Side-chain replacements in a minibinder against a Nudix hydrolase domain

The target was a Nudix hydrolase domain-containing protein from the Microgenomates group.

Target sequence: MNIVLMSGACVVKDNKTLLLQQAKTARHPGKWGPPGGRVKDGESMIDAALREVKEETNLDIKIRGLVQAGIKLHSNGKVSVITLFYSVPLKQNDLKIDKTELSDCKWVDKKQIDQDQFKLRDPLLKKILIKALTQKPAPIDSFEIYP

Starting binder sequence: GLEKMLQRFEKLFKKLEQLVKEYLKNPNPELYAQIVVAIAMVVNQMQRFRRELKKSKKSGEDKKAVERFEKIIKQYEKALEEIIEIMKKALKKQ

Co-folded model of the target and the binder:
């Protein structure tokens, strides 16, 4: 079984969340989603989310909870194990996207998501993004790193 | 060394099994999320263990121990696949 670990974060500010548009050369060209990517060997799911947000957006963030955890089955027999954290930006850095993989970024509100103003890379993200903007995230203290 | 990595991995896997058993008794979203996180941790540790095992195999050091570890990790791979199938079925119940 081929298992891939993926981790990312909804970055939330002023009742909006940050969406990134994939470049034409990316896996889902023109599609929108929160920052995230593959977890590196030896890296925690939390550290991967912090790193991916920093690499893709230049933002430093504080993780405040879990929005969603899930298992995604691919048609080729691959399995993705995915965490998406709730986070807020720290005030020290300006937003600057990595133009090599990304073409655009936007802070979006619930109304824009409800109205499908953005083509999401995964249709399941609509409900997840609404959850991030409307519900208190699950505490991460219960997800202690095992020894 | 490899023994310490195996011991840490086995503790983590036992915790995953405990979470799955509890989930099967009392399914709920919080336990499901904890199980997915635990699976991610098990996979991460398993990948690291396989890499260190390859290093030991290439060095030719203690071939009997390497063969023992290879059998153990293969058994855990099968057990993990069974847990993932259980969690896949839980996803279909929506």
């Amino acid at each position: 079984m081929n298992i891939v670990l993926m981790s990312g974060a909804c970055v939330v500010k002023d009742n909006k969340t940050l969406l990134l548009q994939q470049a034409k050369t990316a896996r889902h060209p023109g599609k929108w989603g929160p920052p995230g990517g593959r977890v590196k060997d030896g890296e925690s799911m939390i550290d991967a989310a912090l790193r991916e947000v920093k690499e893709e957006t230049n933002l430093d963030i504080k993780i405040r909870g879990l929005v969603q955890a899930g298992i995604k089955l691919h048609s080729n027999g691959k399995v993705s194990v995915i965490t998406l954290f709730y986070s807020v930006p720290l005030k020290q850095n300006d937003l600057k996207i990595d133009k090599t993989e990304l073409s655009d970024c936007k802070w979006v509100d619930k109304k824009q998501i409800d109205q499908d103003q953005f083509k999401l890379r995964d249709p399941l993200l609509k409900k997840i993004l609404i959850k991030a903007l409307t519900q208190k995230p699950a505490p991460i203290d219960s997800f202690e790193i095992y020894p | 060394g490899l023994e310490k990595m195996l011991q840490r991995f086995e503790k983590l896997f036992k915790k995953l099994e405990q979470l799955v058993k509890e989930y099967l008794k009392n399914p709920n979203p919080e336990l499901y999320a904890q199980i997915v996180v635990a699976i991610a941790m098990v996979v991460n540790q398993m990948q690291r263990f396989r890499r260190e095992l390859k290093k030991s195999k290439k060095s030719g050091e203690d071939k009997k121990a390497v063969e023992r570890f290879e059998k153990i990790i293969k058994q855990y791979e099968k057990a993990l696949e069974e847990i993932i199938e259980i969690m896949k079925k839980a996803l279909k119940k929506q």

All structures and changes in binding described here were predicted by computation, not observed in an experiment.

The first design combined A40G, V43I, R51V and L91I in the binder and was predicted to weaken binding. In the second helix, A40 had rested against target L5 and M45, which glycine only grazed, and V51 gave up a salt bridge to target D41. I43 still met target I3 and L5, while position 91 stayed off the interface. The lost packing and charge pairing were plausible causes, though neither was tested alone. The starting sequence remained the running best.

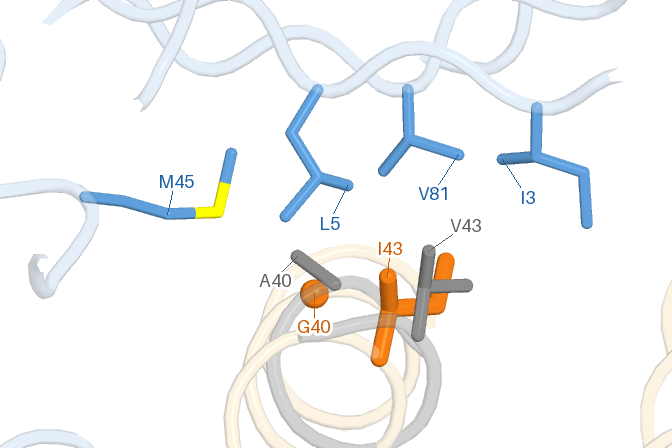
A40G and V43I near target I3, L5, M45 and V81, with old side chains in gray, new ones in orange and target residues in blue. These views use one predicted model apiece and draw its polar contacts as dashes; some don't hold up in repeat predictions, and the text doesn't count them.

For N44Q, the prediction was a gain in affinity. Both amides, in the second helix, hydrogen-bonded to the backbone of target E43, but asparagine lay against target G42 whereas glutamine reached L5. The extra methylene probably added hydrophobic contact without sacrificing the polar one. N44Q was carried forward.

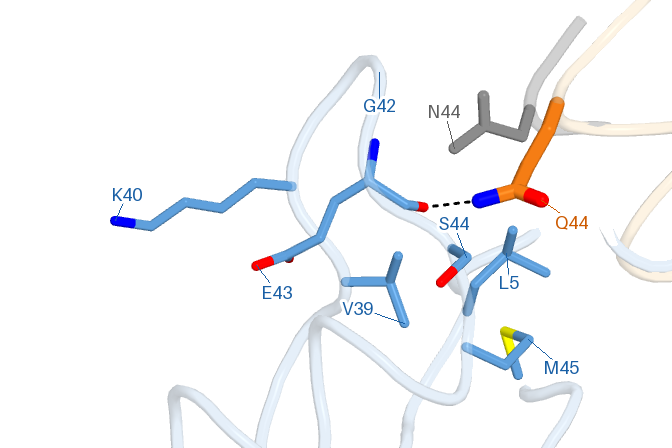
N44Q beside target L5, G42, E43 and M45.

The modelled complex with the V36A variant was tighter than that of the running best. Valine, also in the second helix, had touched target A69, G70 and I71, and alanine kept only A69 and G70. Less contact can be better: a small side chain may let a helix sit more comfortably against a closely apposed strand. V36A was kept alongside N44Q.

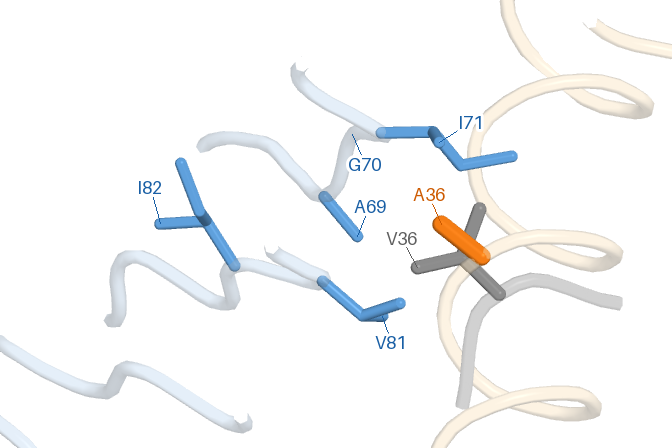
V36A facing target A69, G70 and I71.

Together, A36L, I39V, M41Y and Q44Y were predicted to weaken binding greatly. L36 extended to target I71, while the shortened V39 lost that contact. Y41 spread along target I145, Y146 and P147, and Y44 exchanged the hydrogen bond and the packing against target L5 and M45 for contacts with loops. The binder shifted, and its Y32 and E81 lost their hydrogen bonds as well. Added bulk may have displaced the helix, but no single replacement could be blamed, and none was kept.

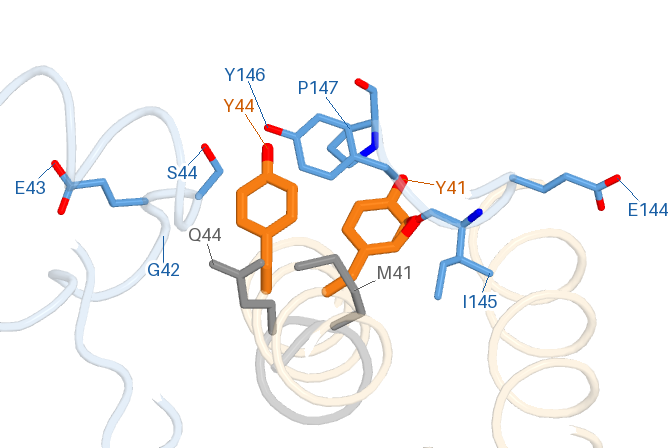
Q44Y and M41Y near target G42 to S44 and E144 to P147.

For Y32F, E81V, I84V and L91K, the expected result was a large loss in affinity. Lacking the tyrosine hydroxyl, F32 still touched target I71 but no longer hydrogen-bonded to its backbone. In the third helix, V81 lost both packing and a backbone hydrogen bond with target M1, and position 84 moved from target M1 to V79. Position 91 again made no lasting contact. The missing hydrogen bonds offered a likely explanation, and the design was discarded.

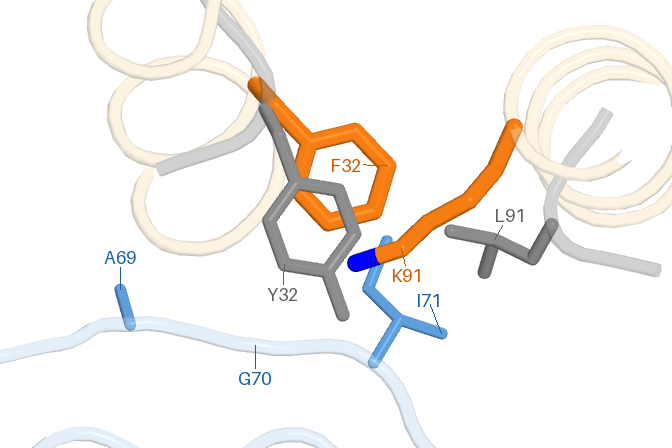
Y32F and L91K, shown with target A69, G70 and I71.

The variant carrying Y32W, Q34M, A36F and V37L was computed to bind far less tightly than the running best. M34 reached target F143, F36 added target I71, and L37 added target L66 and T83. However, W32 only brushed the target strand and lost the bond to I71, and binder E81 lost its bond to target M1. The extra hydrophobic contact apparently could not compensate, so the running best stood.

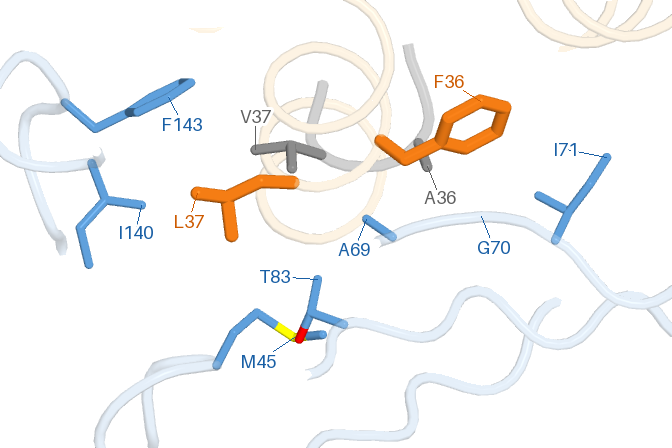
V37L and A36F among target A69, G70, I71, T83 and F143.

A33I improved predicted binding. Alanine at this second-helix position had scarcely reached target A69, whereas isoleucine settled against target Q68, presumably filling space left open. Binder R48 also gained a hydrogen bond to the backbone of target P147. A33I joined V36A and N44Q in the running best.

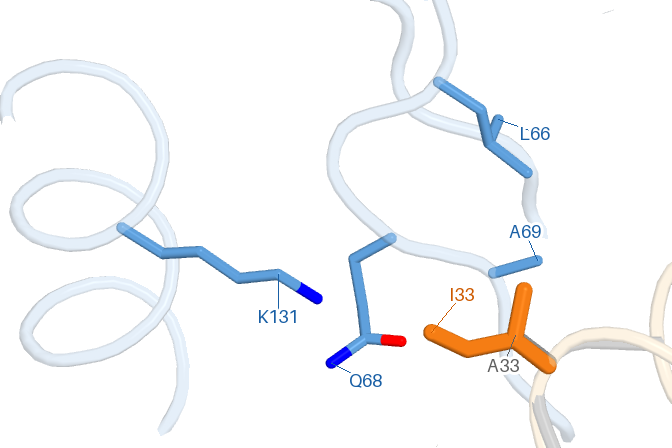
A33I beside target L66, Q68, A69 and K131.

For Q34R, the prediction was no real difference in affinity. Glutamine had made no persistent contact, while arginine lay against target F143 and hydrogen-bonded to the backbone of S142. Binder K15 gained a salt bridge to target E144, but binder Q45 and R48 released target Y146 and P147. Gains and losses along the target's tail may have cancelled, and the design was not adopted.

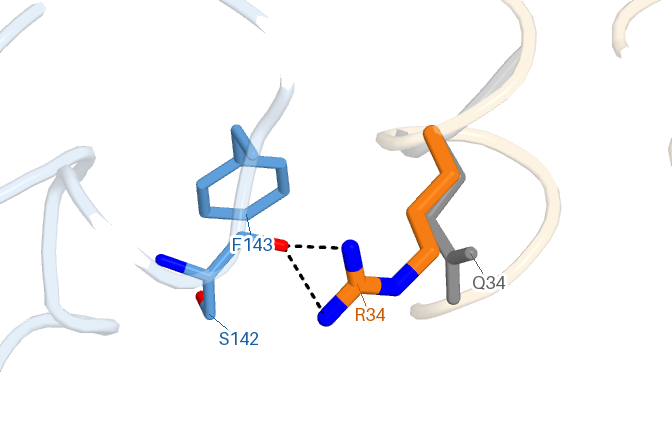
Q34R next to target S142 and F143.

The modelled I39A complex was less tight than that of the running best. Isoleucine had reached from the second helix to target I71, whereas alanine merely skimmed target V81. Truncation probably left a gap over this hydrophobic patch, and I39 was retained.

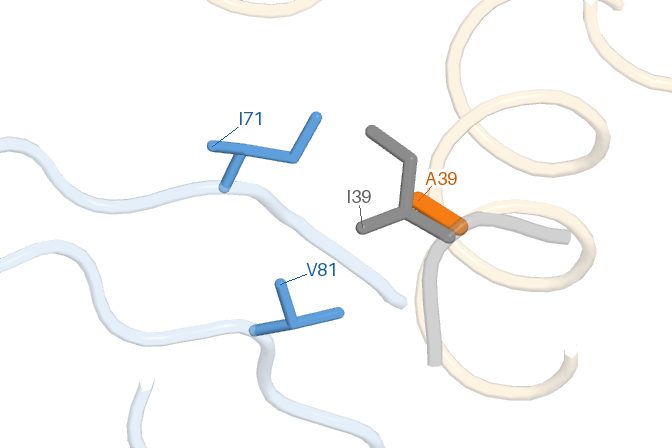
I39A opposite target I71 and V81.

L12D had essentially no effect on predicted binding. In the first helix, it removed packing against target Y146 and placed a negative charge near target E144. Both would ordinarily be unfavorable, but binder I33 and Q34 gained contact with target F143, and binder V37 with target I145, perhaps offsetting the cost. L12 stayed.

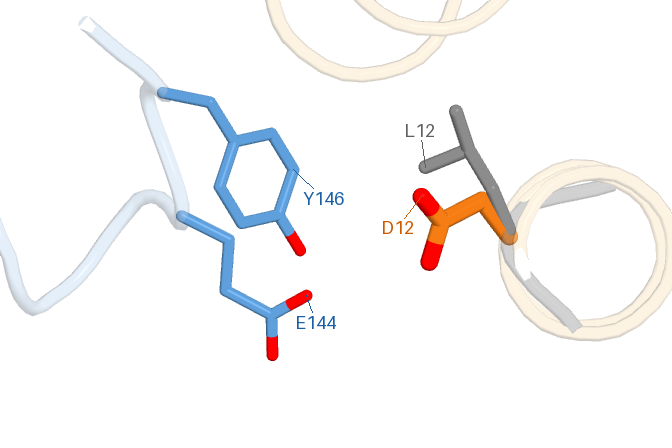
L12D near target E144 and Y146.

For E85Q, the expectation was much the same affinity. Either side chain, projecting from the third helix, made only glancing contact with target M1, so the charge seemed to matter little. The replacement was not carried forward.

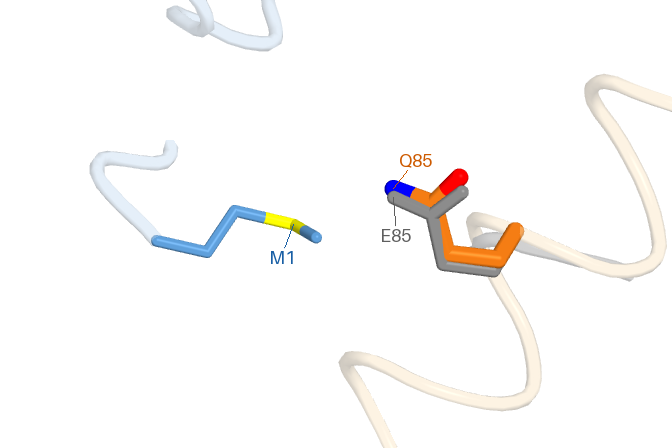
E85Q beside target M1.

The A36S variant was computed to bind about as tightly as the running best. Serine sat against target A69 and G70 just as alanine had, suggesting that small size mattered more here than polarity. Alanine was retained.

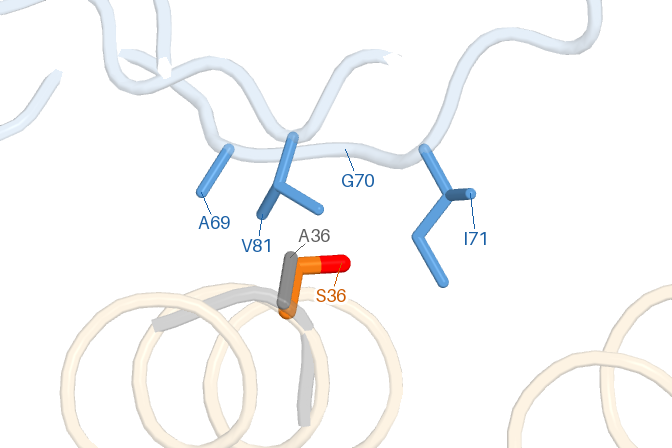
A36S facing target A69, G70, I71 and V81.

I39N sharply weakened predicted binding. Asparagine made only marginal contact with target I71 and V81, and the neighboring binder residue A40 lost its packing against target M45. The penalty exceeded that of alanine, plausibly because an amide beside hydrophobic residues gives up water without finding new hydrogen-bond partners. Isoleucine again stayed.

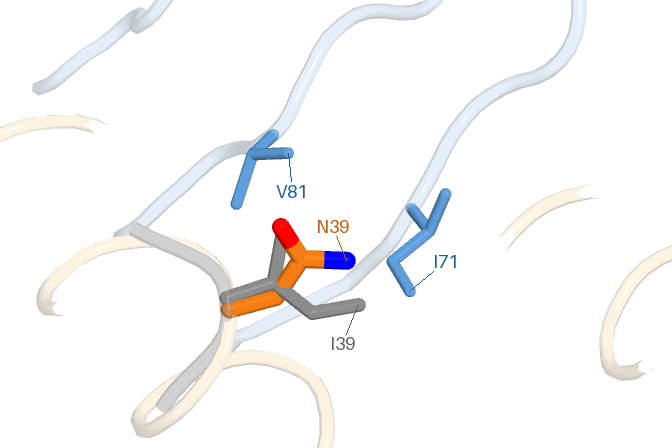
I39N opposite target I71 and V81.

For Y32H, V37S, E85I and K88H, the prediction was a large loss in affinity. H32 lost tyrosine's packing against target G70 and its hydrogen bond to I71. S37 still met target F143 and H88 still met target L73, although serine offered less nonpolar surface than valine, and I85 hardly touched target M1. Position 32 was again a suspect, but its effect was not isolated. The design was set aside.

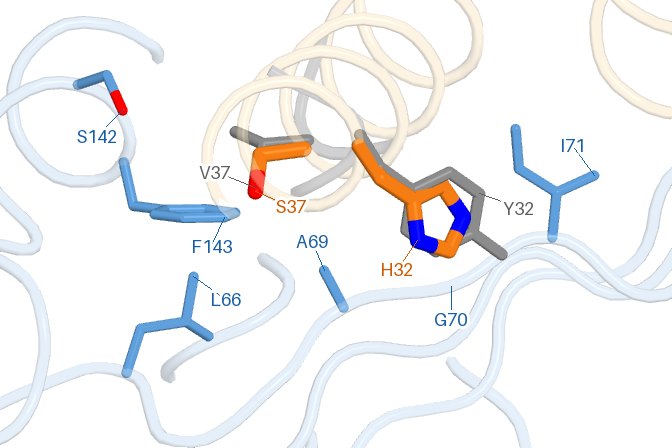
V37S and Y32H near target A69, G70, I71 and F143.

The A36F variant was modelled as binding far less tightly than the running best. Alanine had rested against target A69 and G70, whereas phenylalanine met G70 and I71. Although binder M41 gained contact with target E144, binder Y32 lost its hydrogen bond to the backbone of target I71, and binder I33 and I39 came away from target Q68 and I71, respectively. The ring was probably too large for the space between helix and strand, and so pried its neighbors off the target. Alanine stayed at position 36.

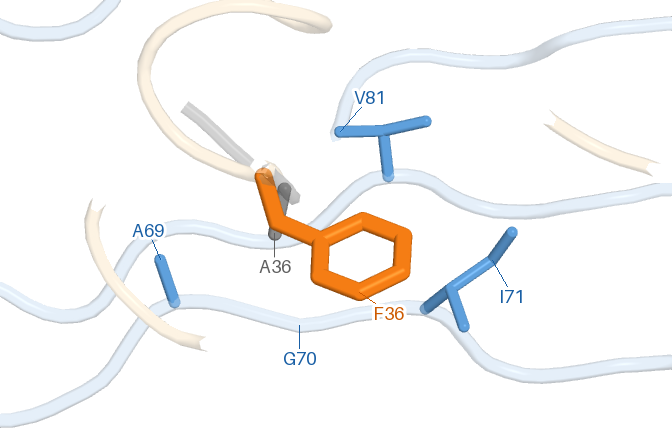
A36F facing target A69, G70, I71 and V81.

Together, K11R, K14A, Q34R and K88L improved predicted binding. Positions 11 and 14, in the first helix, had no stable target contact before or after. R34 again engaged target S142 and F143. In the third helix, L88 kept lysine's contact with target L73 and added I71, a natural match between aliphatic side chains. Because Q34R alone had been neutral, K88L was a plausible contributor, although the replacements may have acted jointly. All four were kept.

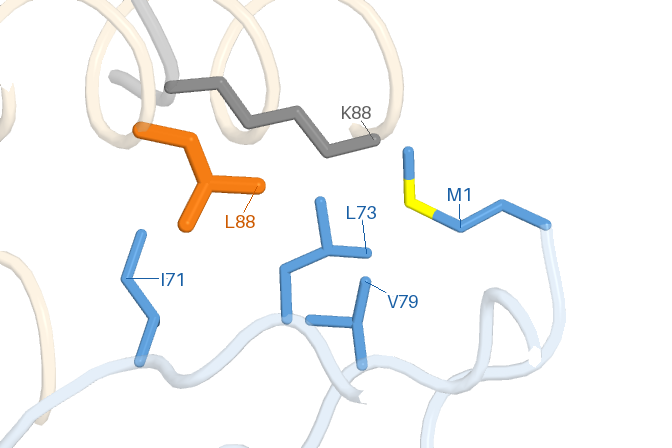
K88L among target M1, I71, L73 and V79.

The best design overall thus carried K11R, K14A, A33I, Q34R, V36A, N44Q and K88L. It was predicted to bind far better than the starting sequence, through a confidently modelled interface.

Final binder sequence: GLEKMLQRFERLFAKLEQLVKEYLKNPNPELYIRIAVAIAMVVQQMQRFRRELKKSKKSGEDKKAVERFEKIIKQYEKALEEIIEIMLKALKKQ

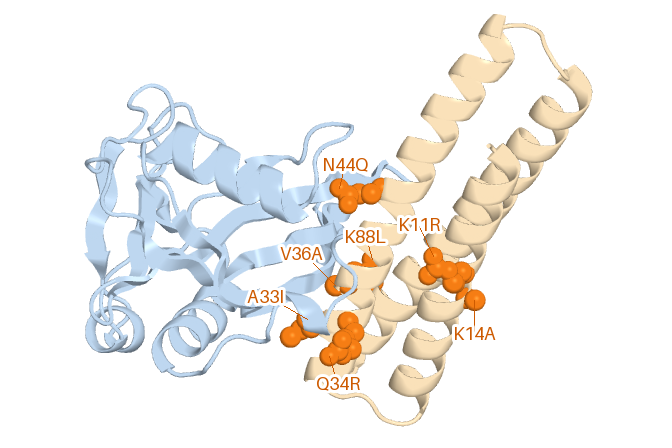
The whole final complex, with the target in pale blue, the binder in pale orange and side chains that differ from the start as orange spheres.

Against this target, the predictions favored a second helix fitted closely to the target's strands. That meant a small residue, alanine or serine, at binder position 36 over target A69 and G70, with larger aliphatic ones on either side: isoleucine at 33 against target Q68, and at 39 beside target I71 and V81. Glutamine suited position 44, where it combined hydrophobic packing with a hydrogen bond to the backbone of target E43.

With less certainty, since the evidence came from combined replacements, the predictions favored keeping binder Y32 and E81 bonded to the target backbone, A40 against target M45, V37 against target F143 and R51 paired with target D41, and placing leucine at 88 by target I71 and L73. They disfavored bulk at 36, a truncated or polar side chain at 39, and sets of larger residues that added contact at the expense of hydrogen bonds to the target backbone.